Student: The target is a hydrolase from the Terrabacteria group.

Target sequence: MNCSAVVLDLDGTLLNSEKTVSARSFEAVRDCYMRGMKIIFATARPPRAVKALLPEEFIEWGSFIYYNGAYTQCRHTGIDHHDPIEASLTAEVLRYCLDCEPDLDISLEIMDVWLSHKIYPEETLLKVIDRPQVMPVEELMKREATKILYSGKVNPKPLIEKFGTRLNILVTDNGSLVQISSTAASKENALTRLCERLDIPLEHVAAFGDDYNDIGLFQICGWPVAMGNAVHELKSMSKEITDSNDQDGVALVLERLLLEG

Starting nanobody sequence: EVQVVESGGGLVQPGGSLRLSCAASGFSLSTRADVVGWYRQAPGNQHERVAIINSEGKTLYPDSVKGRFTISRDNAKNTGYLQMNSLKSEDTAVYYCAAVPPENVRRQYWGQGTQVTVSS

Backbone model:
Amino acid sequence: MNCSAVVLDLDGTLLNSEKTVSARSFEAVRDCYMRGMKIIFATARPPRAVKALLPEEFIEWGSFIYYNGAYTQCRHTGIDHHDPIEASLTAEVLRYCLDCEPDLDISLEIMDVWLSHKIYPEETLLKVIDRPQVMPVEELMKREATKILYSGKVNPKPLIEKFGTRLNILVTDNGSLVQISSTAASKENALTRLCERLDIPLEHVAAFGDDYNDIGLFQICGWPVAMGNAVHELKSMSKEITDSNDQDGVALVLERLLLEG
Amino acid sequence: EVQVVESGGGLVQPGGSLRLSCAASGFSLSTRADVVGWYRQAPGNQHERVAIINSEGKTLYPDSVKGRFTISRDNAKNTGYLQMNSLKSEDTAVYYCAAVPPENVRRQYWGQGTQVTVSS
């Protein structure tokens, strides 16, 4: 294959189950970068979590697609692009959810800032290694959110029926977490924008992923690689299935690319 | 069943040489551009890539072993080799062979490892 860039999902892909980048994976990515390949990271995570999880070298080298495409940042091209949920629509969602369950654990992400109406115990905050800006619900309703997220008993089916044509609504963690973003936000839209600025054809991009939020990347990239731990749908549409994230599946493929190129 | 078996480890003095062998069975090294690799693990460390080779004979080495170690493969014998010269104490580790067979699902298959000890 002819590969000018790699797009790497983090959780379940580049990060092992201990949420680290193995030494082998680090060396493989470094060798790709030193050979002149572009390294692109595409994740549901906010920038602060990425900075805490990735080696500092990857932060320096990489281009970043955060929040499943709602925020793209690349210092090499100057891209700093945000696709927020409009404030009126943020308010509609918050009102709907809190009318159903007034004590719902619902919060916003806005460009690397966590906002909540709840005060959490200190031990909880130490476990997540993060702190919200706390404010009344009325203030949250005024915000253009990068992402809305909740956990609790609000049924996502009626939510999807009401908002699903205007928002992306993902249900994860066996139904316990609902994540809401702008319909303009997707990993594949962000990647398309980024590759256009990098002057890299999408057919020269190898994409690595494990879950449903990677389907769009697999549809547009020239070499979709499913992790051994990936959902069946990704595996069925991939050109290559590699080993799991705990068996250095990313490194396995990158090492082969380095030998071919 | 797909497997690889390492041999050739042992005790050697600094500056000495060893040749490790990796015998593959259940798949053929000769059928496509498949990767055979050598990795090592010292106590308390993660696996470190030592050398990899594809079916066309292209190789990749980290700086730590470049010029001292040579990976090769003999497709007719279905065997990979690692020639280790100018051995240093920091080369002491368990050495593992890994292979990726030519199939729809790429999996790496590891041997059980062979100990290399470089000591006076």

Every structure and binding outcome here is predicted from a modeled interface, not measured.

The first variant is R106F. In the binder's CDR3, R106 forms a salt bridge with target E240 and a backbone hydrogen bond with I241, while lying against the like-charged R256. What happens?

Tutor: Predicted binding is much weaker. The variant has no reliable pose, so its contacts are unknown. Losing the salt bridge and forcing in a rigid ring are both plausible causes.

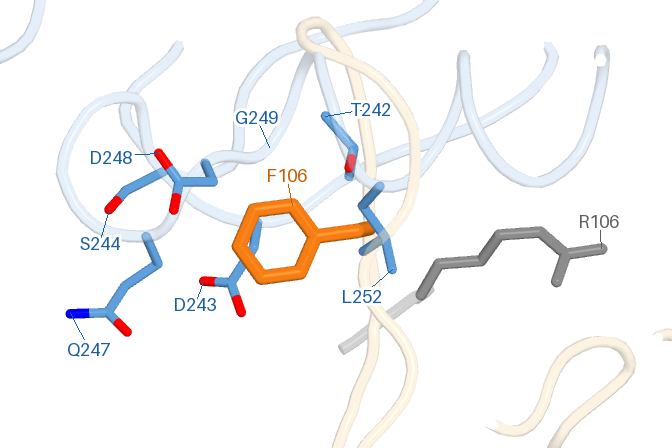
R106F laid onto the parent's pose near target T242, D243 and L252, with the old side chain gray, the new one orange and target residues blue. Each close-up shows one of several predicted models, with close polar atoms joined by dashes; the discussion ignores those that don't recur across predictions.

Student: What about Q108Y? This CDR3 glutamine hydrogen-bonds to target R24 and the backbone of Q247, and rests against L252.

Tutor: It is predicted to impair binding severely. Tyrosine bonds to target R24 and E255 and still meets L252, but the Q247 bond disappears, and binder Y39 stops packing against E255. The ring may crowd its neighbor.

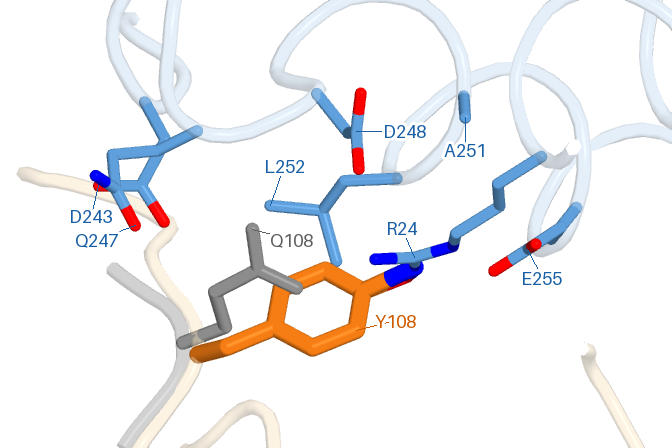
Q108Y among target R24, Q247, L252 and E255.

Student: V35I changes a CDR1 valine that sits against target R256 and L259. How does it fare?

Tutor: Predicted binding is stronger, and this becomes the parent. Isoleucine touches the same residues, perhaps filling the space better with its extra carbon. The gain comes although binder R106 loses its backbone bond to target I241.

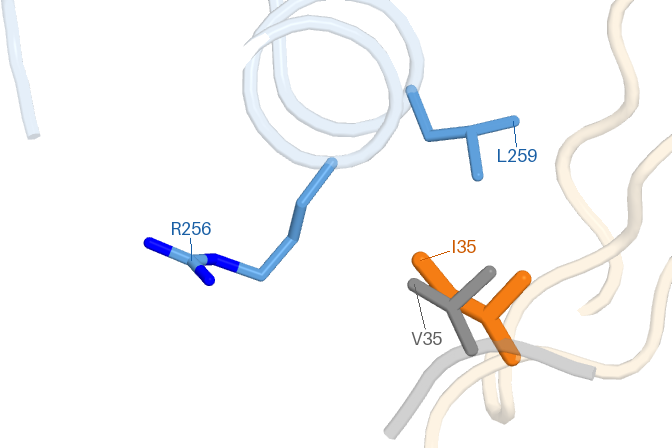
V35I beside target R256 and L259.

Student: In this parent, binder R106 rests on target I241, near the positive K235. What does R106H do?

Tutor: It makes predicted binding far weaker. Histidine still meets I241, and binder Q108 even gains a hydrogen bond to target D243, so the contacts don't explain the drop.

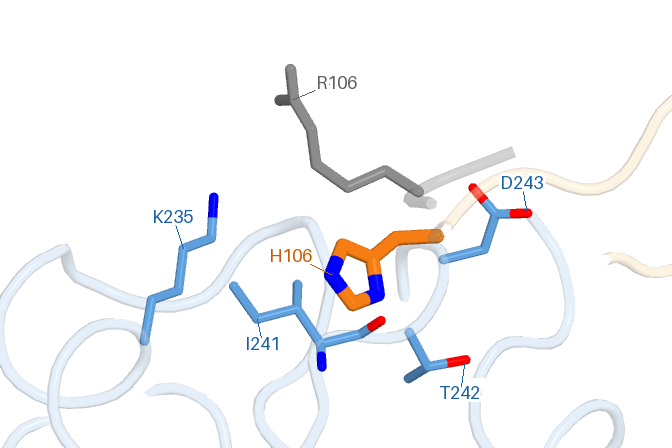
R106H near target K235, I241 and D243.

Student: Next come L60F and R107Q together. L60 in CDR2 lies against target L258, while R107 in CDR3 grazes target D243.

Tutor: The pair is predicted to impair binding greatly, and no dependable pose emerges. Phenylalanine might be too bulky beside L258, but either substitution could be responsible.

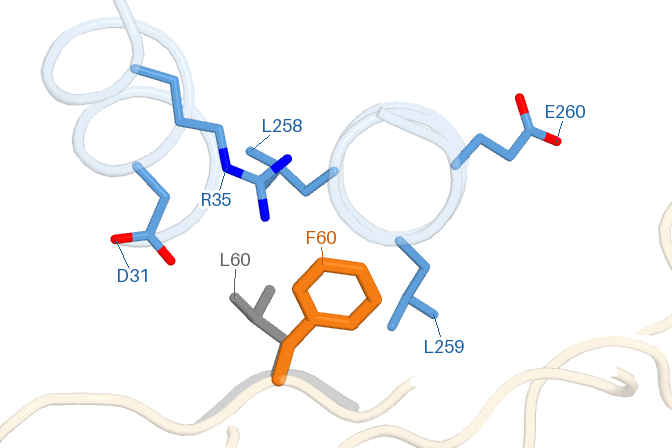
L60F laid onto the parent's pose near target D31, L258 and L259.

Student: And V105F, at a CDR3 position with no consistent target contact?

Tutor: Predicted binding is weaker. Phenylalanine finds no steady partner either, so the contacts offer no explanation. An effect on the loop's shape is possible.

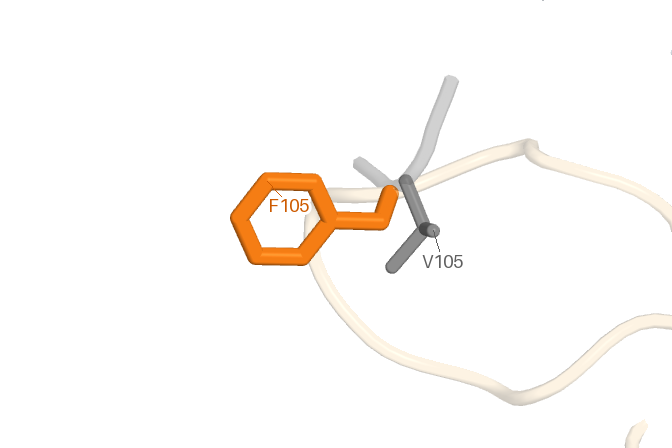
V105F, with no target residue close enough to draw.

Student: What about V100I with N104M? Both are in CDR3, where V100 packs against target L252 and N104 only brushes target K239.

Tutor: Together they are predicted to improve binding, and both carry forward. I100 stays on L252, M104 lightly touches target K239, E240 and I241, and binder Q108 gains a hydrogen bond to target D243. Fuller packing may help, though neither substitution can be credited alone.

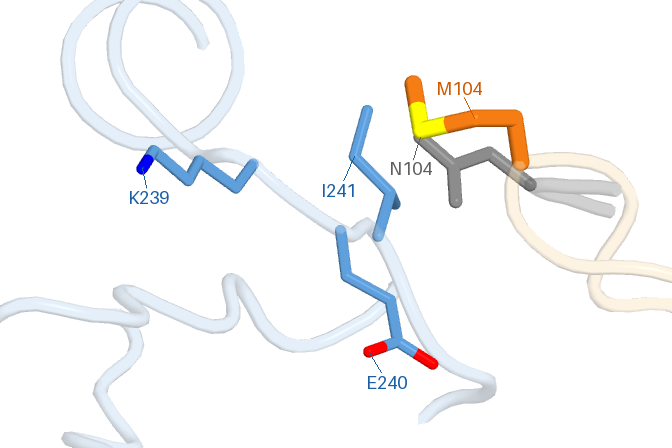
N104M alongside target K239, E240 and I241.

Student: Now R32K with Q108N. R32 in CDR1 has no steady partner, whereas Q108 bonds to target R24, D243 and the Q247 backbone and touches L252.

Tutor: Predicted binding is much weaker, with no trustworthy pose. Asparagine is a carbon shorter than glutamine and may not reach those partners, although R32K could contribute too.

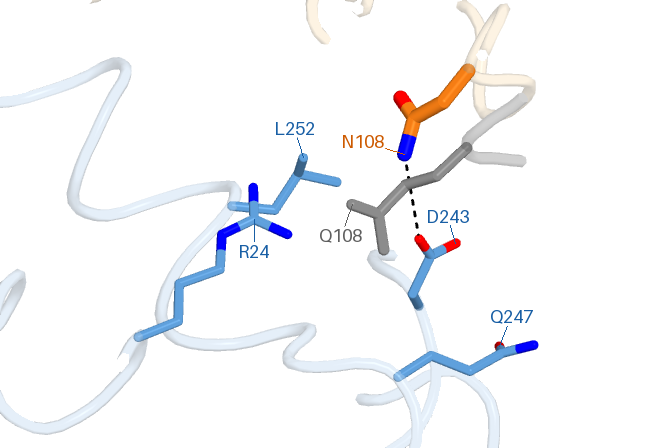
Q108N with target R24, D243, Q247 and L252.

Student: How do D34G and I35V do in CDR1? D34 skims target R256, and I35 lies against R256 and L259.

Tutor: Predicted binding is about the same, so the parent stays. G34 has no stable contact and V35 keeps only L259. Meanwhile, binder M104 gains packing on target K239 and a backbone bond to I241, and binder R106 settles against target R256. These gains may offset the smaller side chains.

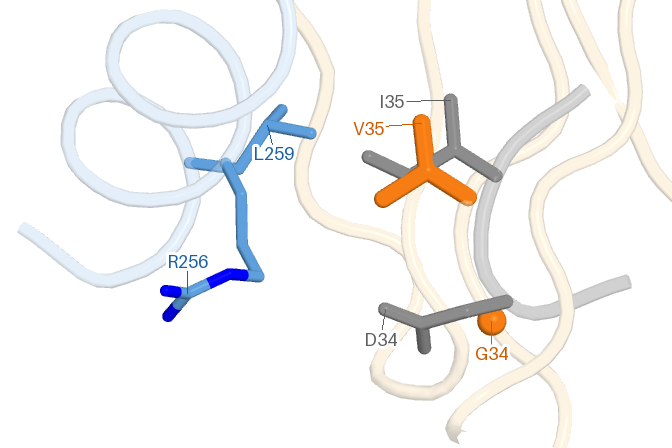
D34G and I35V near target R256 and L259.

Student: Consider M104Y with R106H. The parent's M104 brushes target K239, E240 and I241, and its R106 rests on target I241 and T242.

Tutor: This variant's predicted binding is far weaker. Y104 packs against E240, but H106 has no lasting contact. Histidine is the likelier culprit, given its earlier result alone, though tyrosine's effect isn't isolated.

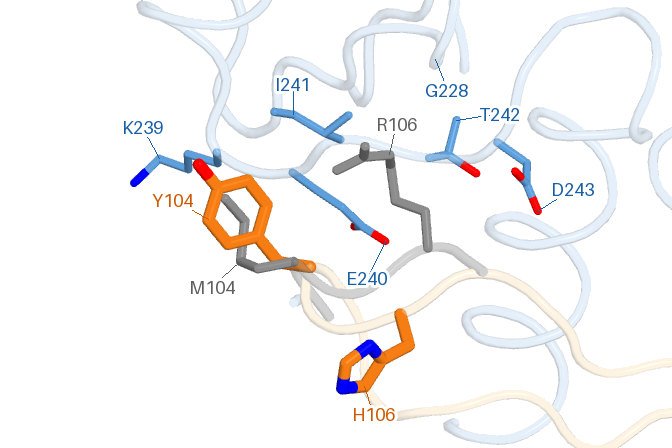
M104Y and R106H beside target K239, E240, I241 and T242.

Student: What if R106L alone replaces that arginine on target I241 and T242?

Tutor: That is predicted to impair binding. Leucine packs against target T242 and L252, and both it and binder M104 make backbone bonds to I241. The loss is milder than with phenylalanine or histidine, albeit in a different parent. Perhaps an aliphatic chain fits better than a ring but lacks arginine's reach and charge.

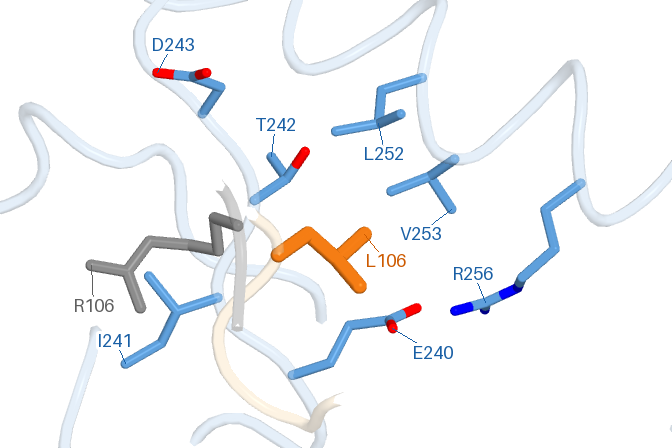
R106L among target I241, T242, L252 and R256.

Student: In CDR2, I52 lies against target E255 and L259, and K58 grazes target L259 and E260. What comes of I52N with K58F?

Tutor: Much weaker predicted binding, and no pose reliable enough to read. A polar asparagine would plausibly cover L259 poorly, but this pair doesn't separate the two effects.

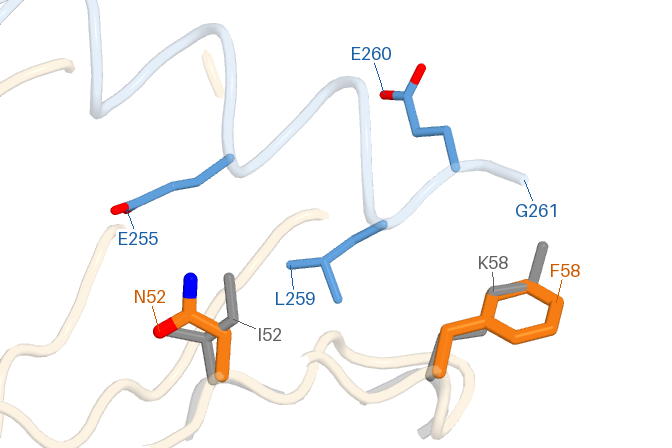
I52N and K58F near target E255, L259 and E260.

Student: And K58F with R107Q? The lysine lightly touches target L259 and E260, and the arginine does the same with D243.

Tutor: They are predicted to impair binding sharply. F58 packs against L259 and Q107 still grazes D243, which leaves the loss unexplained. Each substitution also appears in another unfavorable pair, so neither can be singled out.

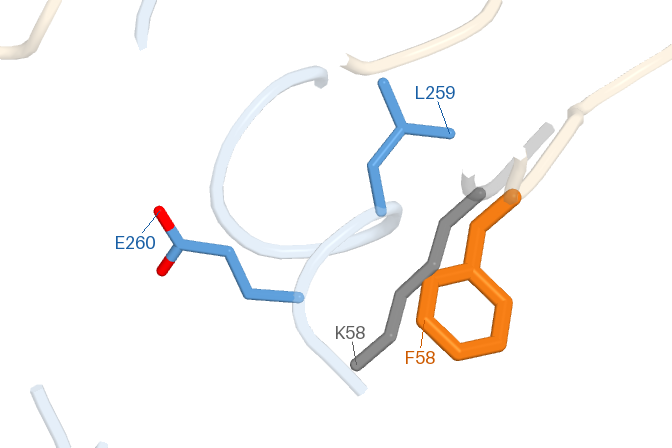
K58F beside target L259 and E260.

Student: What does M104R do, where methionine only skims target K239, E240 and I241?

Tutor: Predicted binding is stronger, making this the new parent. R104 hydrogen-bonds to the backbones of target K235 and S238 and to the S238 side chain. It also packs against K239 and I241 and makes a backbone bond with I241, while binder R49 gains packing on target E255. Arginine's long chain and hydrogen-bond donors probably suit the carbonyls exposed where a target helix gives way to a loop.

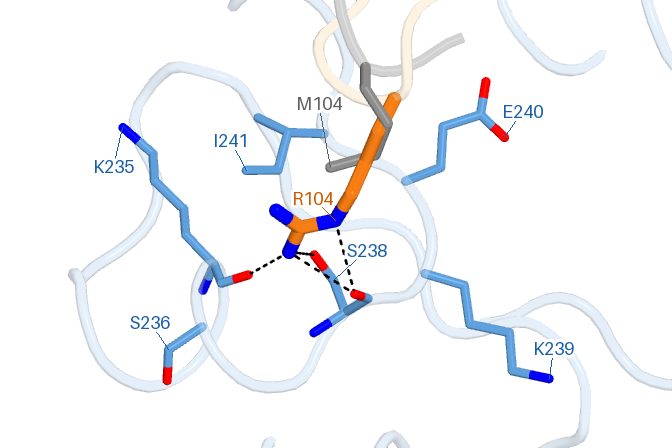
M104R with target K235, S238, K239 and I241.

Student: Next is I35W with N54M. I35 sits against target R256 and L259, and N54 in CDR2 also meets L259.

Tutor: Predicted binding becomes far weaker, and the binder can't be placed with confidence. Tryptophan may overfill a space that accepts valine and isoleucine, though N54M may share the blame.

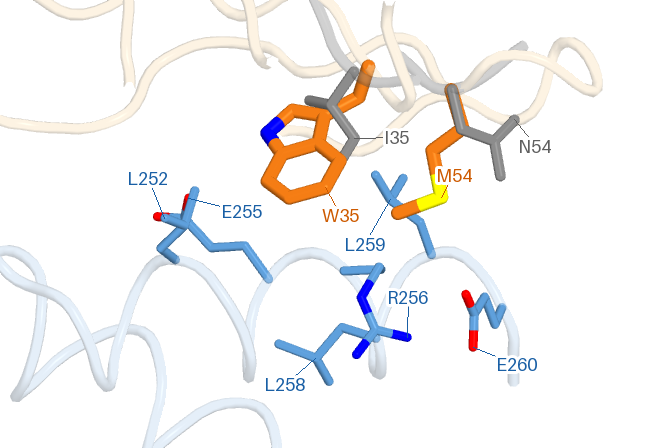
I35W and N54M laid onto the parent's pose near target E255, R256 and L259.

Student: How about T59V, a CDR2 position just touching target L259?

Tutor: Predicted binding is essentially unchanged, and the parent is kept. Valine makes the same glancing contact, suggesting that threonine's hydroxyl matters little here.

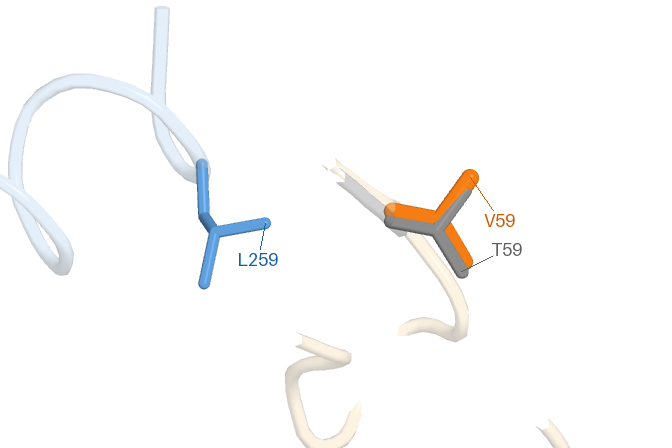
T59V next to target L259.

Student: And K58R? In this parent, the lysine packs against target L259.

Tutor: It leaves predicted binding about level, so lysine stays. Arginine also lies against L259, probably because both offer a long, flexible stalk with a positive tip.

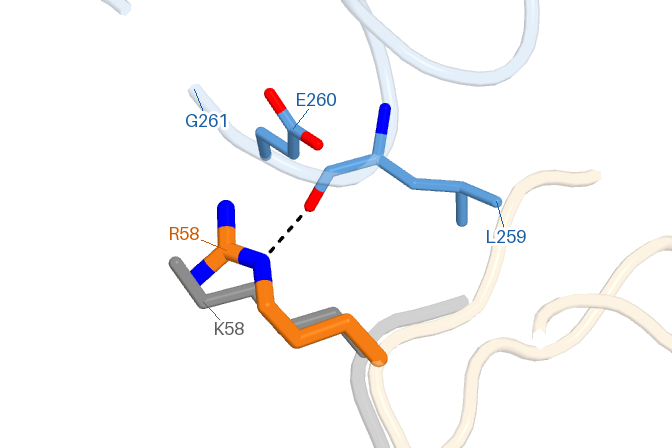
K58R near target L259, E260 and G261.

Student: Which design comes out best overall?

Tutor: The parent established by M104R, which differs from the start by V35I, V100I and N104R. Its predicted binding is far stronger than the starting design's, and its interface is modeled with confidence.

Final sequence: EVQVVESGGGLVQPGGSLRLSCAASGFSLSTRADIVGWYRQAPGNQHERVAIINSEGKTLYPDSVKGRFTISRDNAKNTGYLQMNSLKSEDTAVYYCAAIPPERVRRQYWGQGTQVTVSS

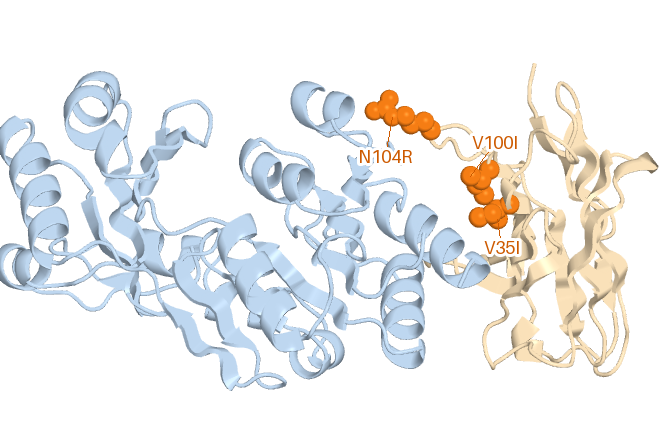
The whole final complex, with the target pale blue, the binder pale orange and side chains that differ from the start as orange spheres.

Student: What does this target want from a binder?

Tutor: The predictions favor moderately sized aliphatic side chains along the target helix bearing L252, L258 and L259, supplied by binder I35, I52, L60 and I100. The framework adds polar contacts that no variant tests directly: Y39 with target R24 and E255, Q46 with the target A23 backbone, and R49 with target D31.

In CDR3, they favor arginine at 104 to bond with target K235 and S238, and glutamine at 108 to link target R24, D243 and Q247. They also favor arginine at 106, which pairs with target E240 in the final model, although its contacts shift between parents.

Conservative substitutions at binder 58 and 59 appear neutral. The predictions argue against replacing R106 or Q108 and against phenylalanine at 105. Aromatic residues at 35, 58, 60 and 104, and asparagine at 52, also look risky, though that evidence comes only from paired substitutions.